# Substitutions in a minibinder against 3,4-dihydroxy-2-butanone-4-phosphate synthase

The target is 3,4-dihydroxy-2-butanone-4-phosphate synthase from Gordonia.

Target sequence: MNASATTITAQSAERENDADRAGDPTASAHADSATISEAFLSGRPVIVTGHGNAGLEAQMCFAGESFGADAAAFLVRHTSGFVLATVPKNVMTSAGLMLMTPGFDRDSGRFCVAVDASSGITTGISGADRAHTIGLLADPGARAEHFVRPGHVVPIAVGGAFSAVRWSIYDSIWAMSSSAGLSGVVATASVVNGVEELDAEFLSAFARRLGIQVVDVSGLGRDHHNFVPASAAQDS

Starting binder sequence: SELEASSKHQVLKDNDGNDLNVFSISTLFEDDDGEPFIQLTIAIFRNNRMVMVVVYGLAPEDAPLIDKIVDEEIDKVR

The predicted pose of the binder on its target:
């Protein structure tokens, strides 16, 4: 076996504070909000990128409302294949979602216990089944009995008090969905560069080849949340 | 370019008694020459952290080794 491996580390809700990055006035997810909204509303993906503690990171995103089997296949093919769903507090409450680690302060996790839709799927494993589960999370009629636990879709809590503790790339993704008038539930998976580190040149070529818009959200936390001060990303 | 995927979820304990949530996804792809390979993605959640390992270059014949590879990655986190 001649396999190679790339390791990606992500932290929910912990400080991604980079005062230099957070203070950069030229970093903007505002660059073309109409284009981002159009992509989400039409069921097309967007790549969201920013600098985290471990360097450049990038997420390929589909709005949960339009995330069907074909979108799931595309997402799995072109990313790590591990799909998360962003969930704001109102979705957590209505769908009865629970954090894997109790609490949501700066030291607690924002990842939720994985769920599957309770009906309309087979095993919950396939891209199509995961897409169905995520679409249901995005449905305003979703309730706790519509899901079983554990499952195969890991929600990640975003916005509100979670973003006040720490603004992450997932909060920026939630804000883009919200700005488009959508639920804030977004299917997202990490862009990877094989066994190599992700860098700007690779990401630019990757996005160009696939015809996908890239949004740089470095430093966005100051201006994108309605109720979270920019200083919420305070530790470095 | 094959999009056949399978997923497995396990809940284990680390050496300190904390829950480890382990997800593994294997996807069958084809390279530029049409030769099949498996991409294995392992996501391990512990406390406030996710570690993700993407394994490339597994041949289809290596599929029986996937559980061993996953166990080795779990042991590194434990």
């Amino acid at each position: 076996m001649n396999a190679s491996a790339t390791t990606i580390t992500a932290q929910s809700a912990e400080r991604e504070n980079d005062a230099d990055r957070a203070g950069d006035p030229t970093a903007s997810a505002h660059a073309d909000s109409a284009t981002i909204s159009e992509a989400f509303l039409s069921g097309r993906p967007v790549i969201v990128t920013g600098h985290g503690n471990a360097g450049l990171e990038a997420q390929m995103c589909f709005a949960g409302e339009s995330f069907g089997a074909d979108a799931a296949a595309f997402l799995v093919r072109h990313t790590s294949g591990f799909v998360l769903a962003t969930v704001p507090k109102n979705v957590m409450t209505s769908a009865g979602l629970m954090l894997m680690t109790p609490g949501f302060d700066r030291d607690s996790g924002r990842f939720c216990v994985a769920v599957d839709a309770s009906s309309g799927i087979t095993t919950g494993i396939s891209g199509a089944d995961r897409a169905h589960t995520i679409g249901l999370l995005a449905d305003p009629g979703a309730r706790a009995e519509h899901f079983v636990r554990p499952g195969h879709v890991v929600p990640i809590a975003v916005g509100g008090a979670f973003s006040a503790v720490r603004w992450s790339i997932y909060d920026s993704i939630w804000a883009m969905s919200s700005s488009a008038g959508l639920s804030g539930v977004v299917a997202t998976a990490s862009v990877v560069n094989g066994v190599e580190e992700l860098d700007a040149e690779f990401l630019s070529a990757f996005a160009r080849r696939l015809g996908i818009q890239v949004v740089d959200v470095s430093g966005l936390g100051r201006d994108h949340h309605n109720f979270v001060p920019a200083s919420a990303a305070q530790d470095s | 370019s094959e999009l056949e995927a399978s997923s497995k979820h396990q809940v284990l304990k680390d050496n300190d008694g904390n829950d480890l949530n382990v997800f593994s996804i294997s996807t069958l792809f084809e390279d530029d020459d049409g030769e099949p390979f498996i991409q294995l993605t392992i996501a391990i959640f512990r406390n406030n952290r996710m570690v993700m390992v993407v394994v490339y270059g597994l041949a289809p014949e290596d599929a029986p080794l996937i559980d061993k590879i996953v166990d080795e990655e779990i042991d590194k986190v434990r």

All structures and changes in binding described here are computed predictions, not experimental observations.

## Step 1: F45Y and Y56F

Binder Phe45, on strand 3, packs against target Phe82, Met100, Phe111 and Val154. Binder Tyr56, on strand 4, pairs its backbone with target Ser4 and touches Gly194.

Together, the substitutions are predicted to be strongly deleterious, and no reliable binding pose emerges. A new hydroxyl among nonpolar residues may be costly, but either change could be responsible.

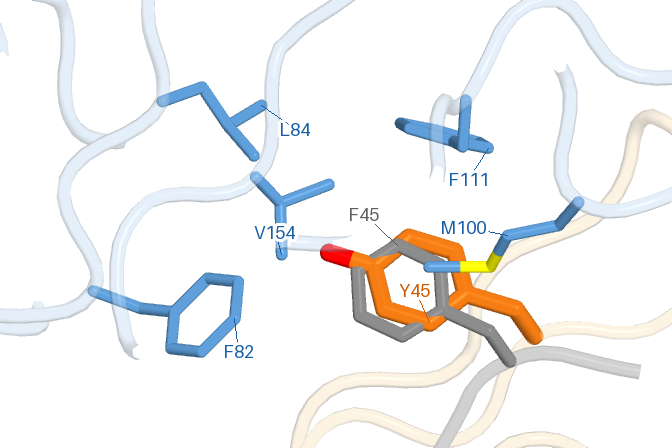
F45Y, with the old side chain in gray, the new in orange, and target Phe82, Leu84, Met100, Phe111 and Val154 in blue. Here and below, any dashes link polar atoms that lie close in one sampled model; the text goes by what most predictions agree on, which may be fewer bonds.

## Step 2: F45L

Leucine replaces binder Phe45 against the same hydrophobic patch.

The predicted effect is neutral, so the starting design stays. Leu45 keeps target Phe82, Met100 and Phe111 but loses Val154, suggesting that this position does not need an aromatic ring.

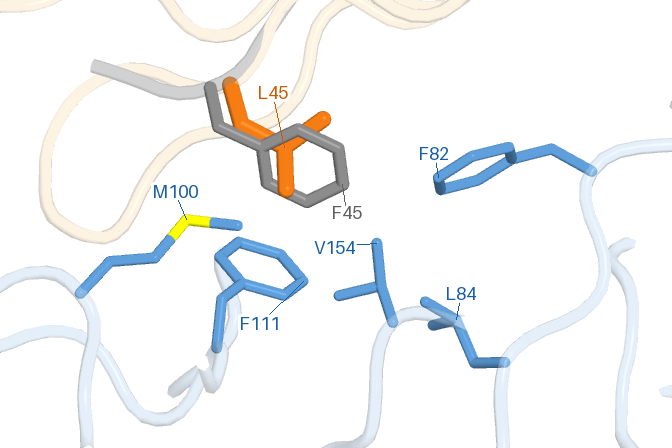
F45L beside target Phe82, Met100, Phe111 and Val154.

## Step 3: D62L

Asp62, on the binder's helix, only grazes target Met1.

Leucine here is predicted to be neutral and is not kept. Its contact with Met1 is equally faint, which probably explains why removing the charge matters little.

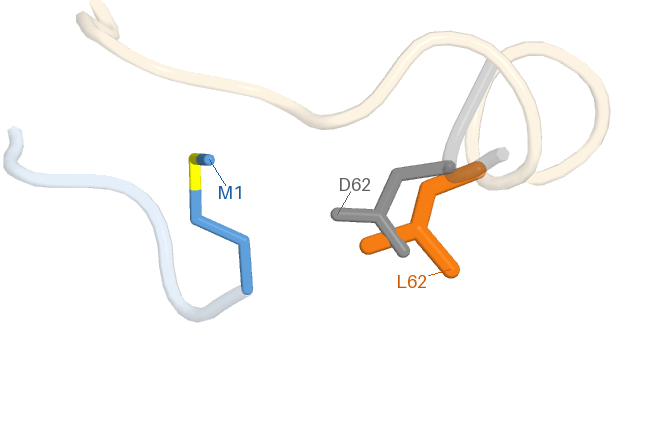
D62L near target Met1.

## Step 4: I25V and F45Y

Binder Ile25, on strand 2, shares target Phe82 with binder Phe45. One is shortened and the other gains a hydroxyl.

The prediction is strongly deleterious, with no dependable pose. Tyr45 is common to this step and step 1, making it the likelier cause, though it is not tested alone.

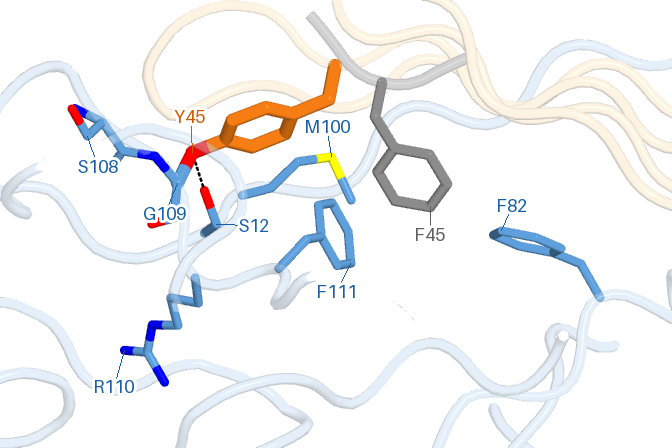
F45Y with target residues including Phe82, Met100 and Phe111.

## Step 5: A43L

Ala43, on binder strand 3, rests its methyl group against target Phe82.

Enlarging it to leucine is predicted to be strongly deleterious. The binder can no longer be placed with confidence, plausibly because there is too little room beside the target's ring.

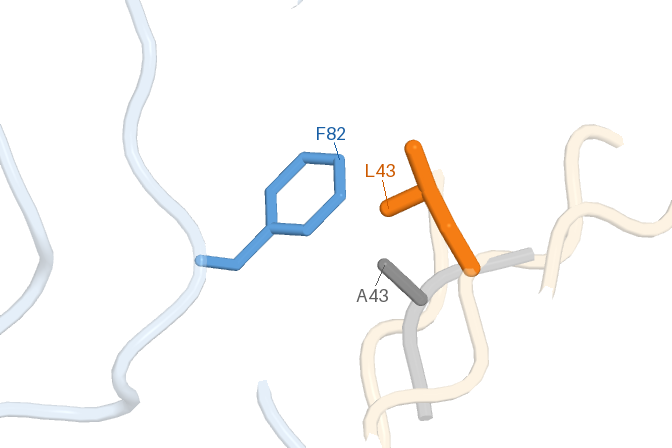
A43L beside target Phe82.

## Step 6: A43S

Binder Ala43, against target Phe82, now becomes serine, which is similar in size but polar.

This substitution is predicted to be deleterious. Ser43 still touches Phe82, so the cost may come from burying a hydroxyl. With step 5, this suggests a site that prefers a small, nonpolar side chain.

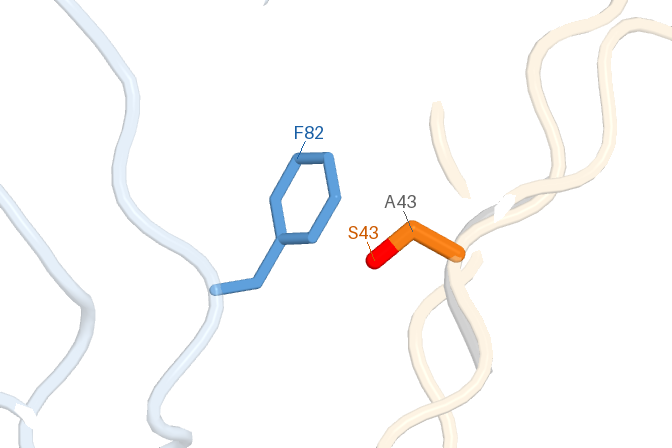
A43S beside target Phe82.

## Step 7: F45Y and Y56W

Binder Phe45, on the hydrophobic patch, becomes tyrosine, while binder Tyr56, next to target Ser4 and Gly194, becomes tryptophan.

A strongly deleterious effect is predicted, without a credible pose. All three Tyr45 designs share this result despite different partner substitutions, which points to a poorly tolerated hydroxyl and leaves Trp56 hard to judge.

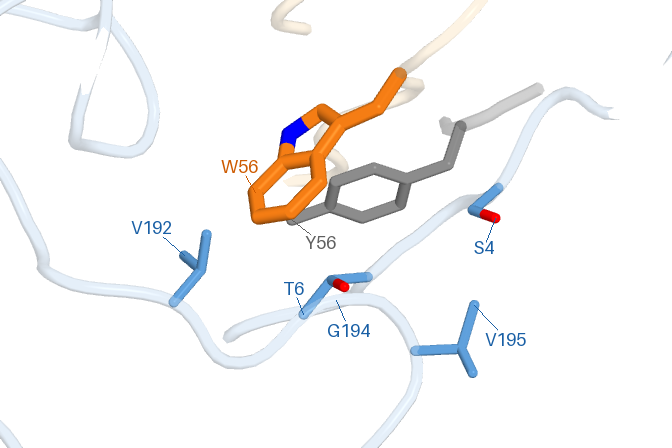
Y56W among target Ser4, Thr6, Val192, Gly194 and Val195.

## Step 8: F45L and N47G

Leucine again replaces binder Phe45 on the hydrophobic patch. Glycine replaces Asn47 in the following loop, whose backbone hydrogen-bonds to target Thr101.

The pair is predicted to be beneficial and gives the best design so far. Leu45 packs as in step 2, while Gly47 only brushes target Thr101, Asp107, Gly109 and Phe111. The pose shifts: binder Glu2 bonds to the backbone of target Gly127, binder Phe37 meets target Arg77, and binder Gln39 gains a bond to the backbone of target Val76 while losing one to Ser80.

Since F45L alone is neutral, N47G appears to make the difference, at least alongside Leu45. Glycine's backbone freedom may let the binder settle differently.

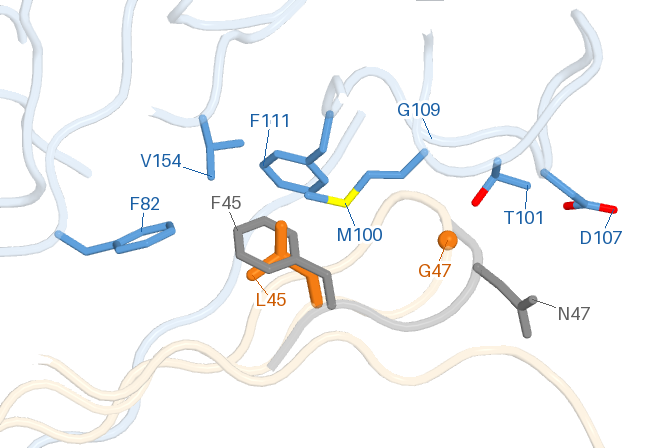
F45L and N47G with target Phe82, Met100, Thr101, Asp107, Gly109 and Phe111.

## Step 9: T27D

Binder Thr27, on strand 2, lightly touches target Val76.

Aspartate is predicted to be strongly deleterious. It makes only marginal contact with target Val76 and Arg130, and the contacts just gained by binder Glu2, Phe37 and Gln39 disappear. A poorly compensated charge near valine may be to blame, as may aspartate's low preference for strands.

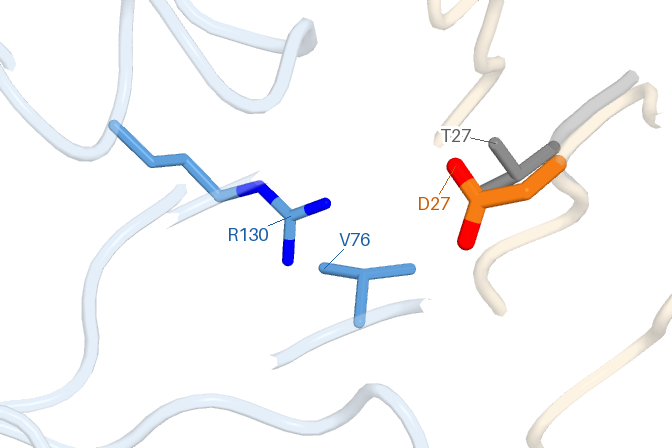
T27D near target Val76 and Arg130.

## Step 10: V54T

In the best design so far, Val54 on binder strand 4 lies against target Ser80.

The change is predicted to be neutral, and valine stays. Thr54 keeps that packing, hydrogen-bonds to the Ser80 backbone and pairs its own backbone with target Ser4. The new bonds may merely repay the cost of displacing water.

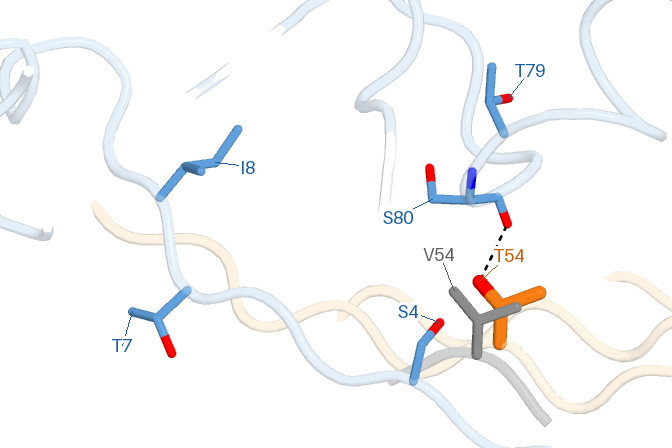
V54T with target Ser4, Thr7, Ile8, Thr79 and Ser80.

## Step 11: I25V and V51S

Binder Ile25 contacts target Phe82, whereas Val51, on binder strand 4, has no consistent target partner.

This combination is predicted to be deleterious. Val25 loses Phe82 and only skims target Arg130, while Ser51 scarcely reaches target Ile8 and Thr9. Lost hydrophobic packing or a less stable strand could each account for the result.

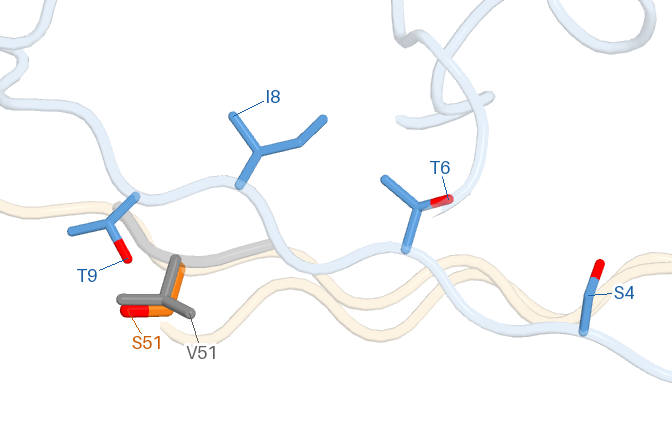
V51S near target Ser4, Thr6, Ile8 and Thr9.

## Step 12: A5F and G57Y

Binder Ala5, on strand 1, grazes target Ile125 and Ser126. Gly57, in a binder loop, makes no lasting target contact.

The predicted outcome is deleterious. Phe5 packs against target Val76, Ile125, Ser126, Gly127 and Arg130, while Tyr57 finds no stable partner. The pose shifts, however, and binder Met52 loses target Ser80 and Phe82. New packing at one site may come at the expense of another, though neither substitution is isolated.

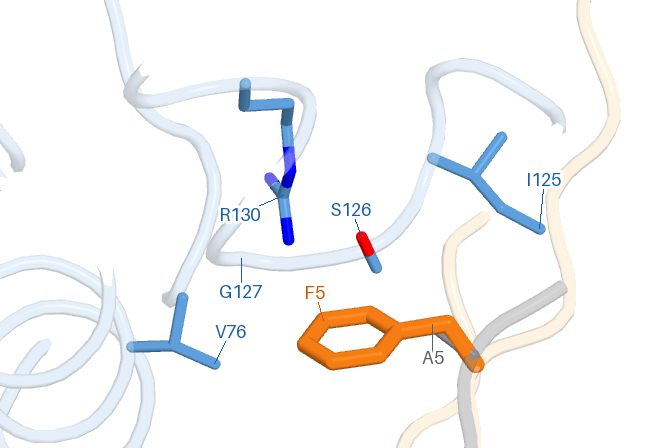
A5F among target Val76, Ile125, Ser126, Gly127 and Arg130.

## Step 13: A5L and M52Y

Binder Ala5, just within reach of target Ile125 and Ser126, changes along with binder Met52, which lies on strand 4 against target Ser80 and Phe82.

The two are predicted to be strongly deleterious. Leu5 holds no steady contact, while Tyr52 keeps methionine's partners and adds target Ser12 and Ser190. The ring might crowd the site, but the contacts do not explain so large a loss.

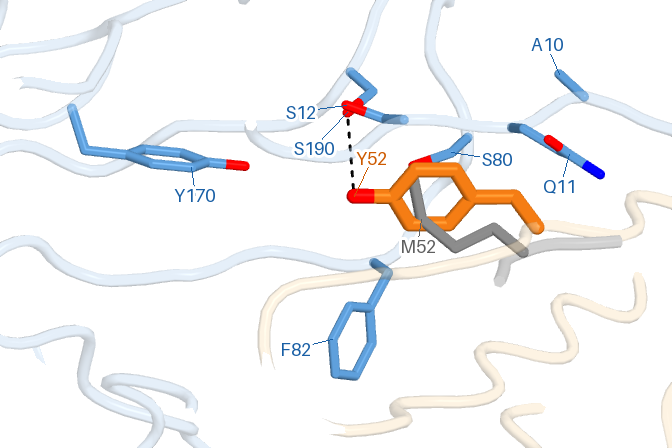
M52Y with target residues including Ser12, Ser80, Phe82 and Ser190.

## Step 14: M52L

Binder Met52, against target Ser80 and Phe82, now changes alone.

Leucine is predicted to be beneficial and joins F45L and N47G in the best design so far. Leu52 packs only against Phe82, and binder Asn48 gains a backbone hydrogen bond with target Asp107. A shorter, less flexible side chain may fit more easily and help the nearby loop settle.

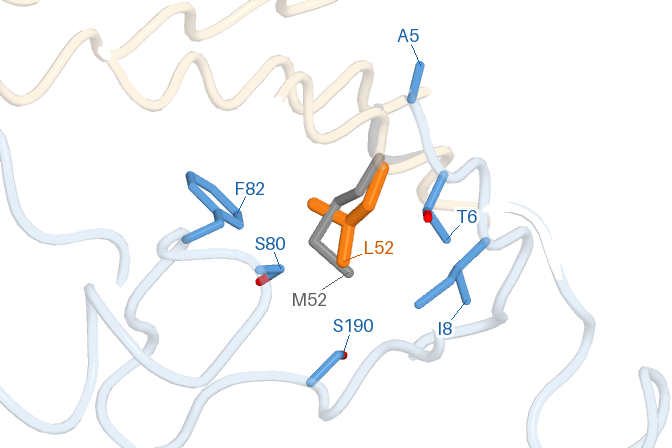
M52L with target Ile8, Ser80, Phe82 and Ser190.

## Step 15: A43V and V54F

Both side chains grow: binder Ala43 against target Phe82, and binder Val54 against target Ser80.

The result is predicted to be strongly deleterious, leaving no trustworthy pose. Crowding at binder position 43 would agree with step 5, although Phe54 could also contribute.

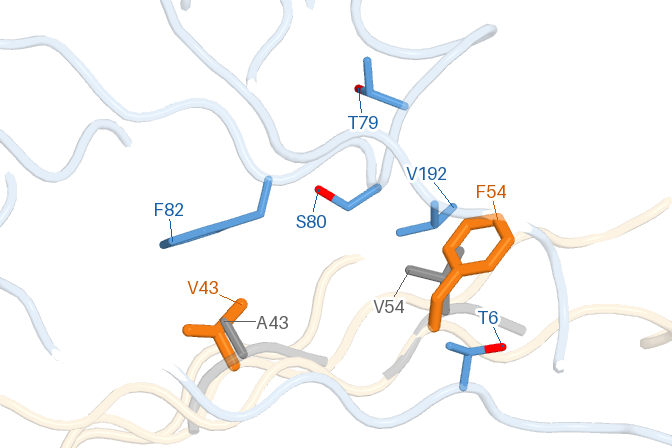
A43V and V54F with target Thr6, Thr79, Ser80, Phe82 and Val192.

## Step 16: Q39K and L52Q

Binder Gln39, on strand 3, hydrogen-bonds to the backbone of target Val76. Binder Leu52 touches target Phe82.

These substitutions are predicted to be beneficial, and both are carried forward. Lys39 bonds to the backbones of target Val76, Arg77 and Thr79, around the end of a helix, where free carbonyls should suit a positive charge. Gln52 bonds to target Ser80 and Ser190, plausibly satisfying hydroxyls that leucine cannot.

Elsewhere, binder Leu3 gains packing against target Ala73, Val76 and Gly127, while the bonds gained earlier by binder Glu2 and Asn48 are lost. The benefit cannot be assigned to either substitution alone.

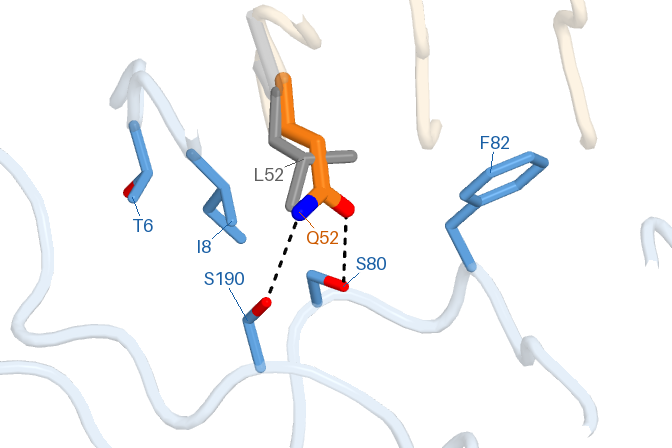
L52Q with target Thr6, Ile8, Ser80, Phe82 and Ser190.

## Step 17: N21D

Asn21, on binder strand 2, leans against target Met100.

The prediction for aspartate is neutral, so asparagine remains. Asp21 preserves the contact, probably because its shape is similar and its charge can stay in water.

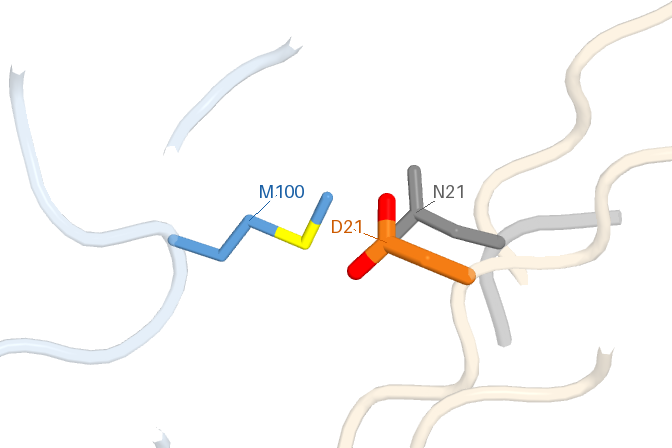
N21D beside target Met100.

## The final design and what the predictions favor

The best design overall comes from step 16 and carries Q39K, F45L, N47G and M52Q. It is predicted to bind far better than the start, with a confidently modelled interface.

Final sequence: SELEASSKHQVLKDNDGNDLNVFSISTLFEDDDGEPFIKLTIAILRGNRMVQVVVYGLAPEDAPLIDKIVDEEIDKVR

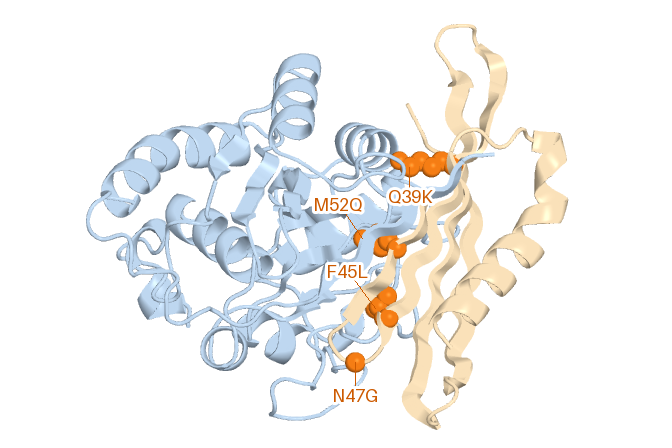
The final complex, with the target in pale blue, the binder in pale orange and side chains that differ from the start as orange spheres.

The predictions favor a largely hydrophobic sheet face over target Phe82, Met100, Phe111 and Val154, supplied by binder Phe23, Thr41, Ala43, Leu45 and Met50. Binder position 43 does best as small, nonpolar alanine. Position 45 accepts phenylalanine or leucine, and glycine at 47 helps alongside the leucine.

Beside this patch, they favor the pairing of a positive hydrogen-bond donor at binder position 39, facing the target backbone at Val76, Arg77 and Thr79, with an amide at 52, facing target Ser80 and Ser190. Binder Leu3, Thr27 and Phe29 extend the interface over target Val76.

They disfavor bulk or polarity at binder position 43 and aspartate at 27. Tyrosine at 45 also looks best avoided, as, less certainly, do large residues at 5, though both are seen only in paired substitutions. Extra contacts alone do not ensure better predicted binding, so a new side chain should suit the space and polarity of its site.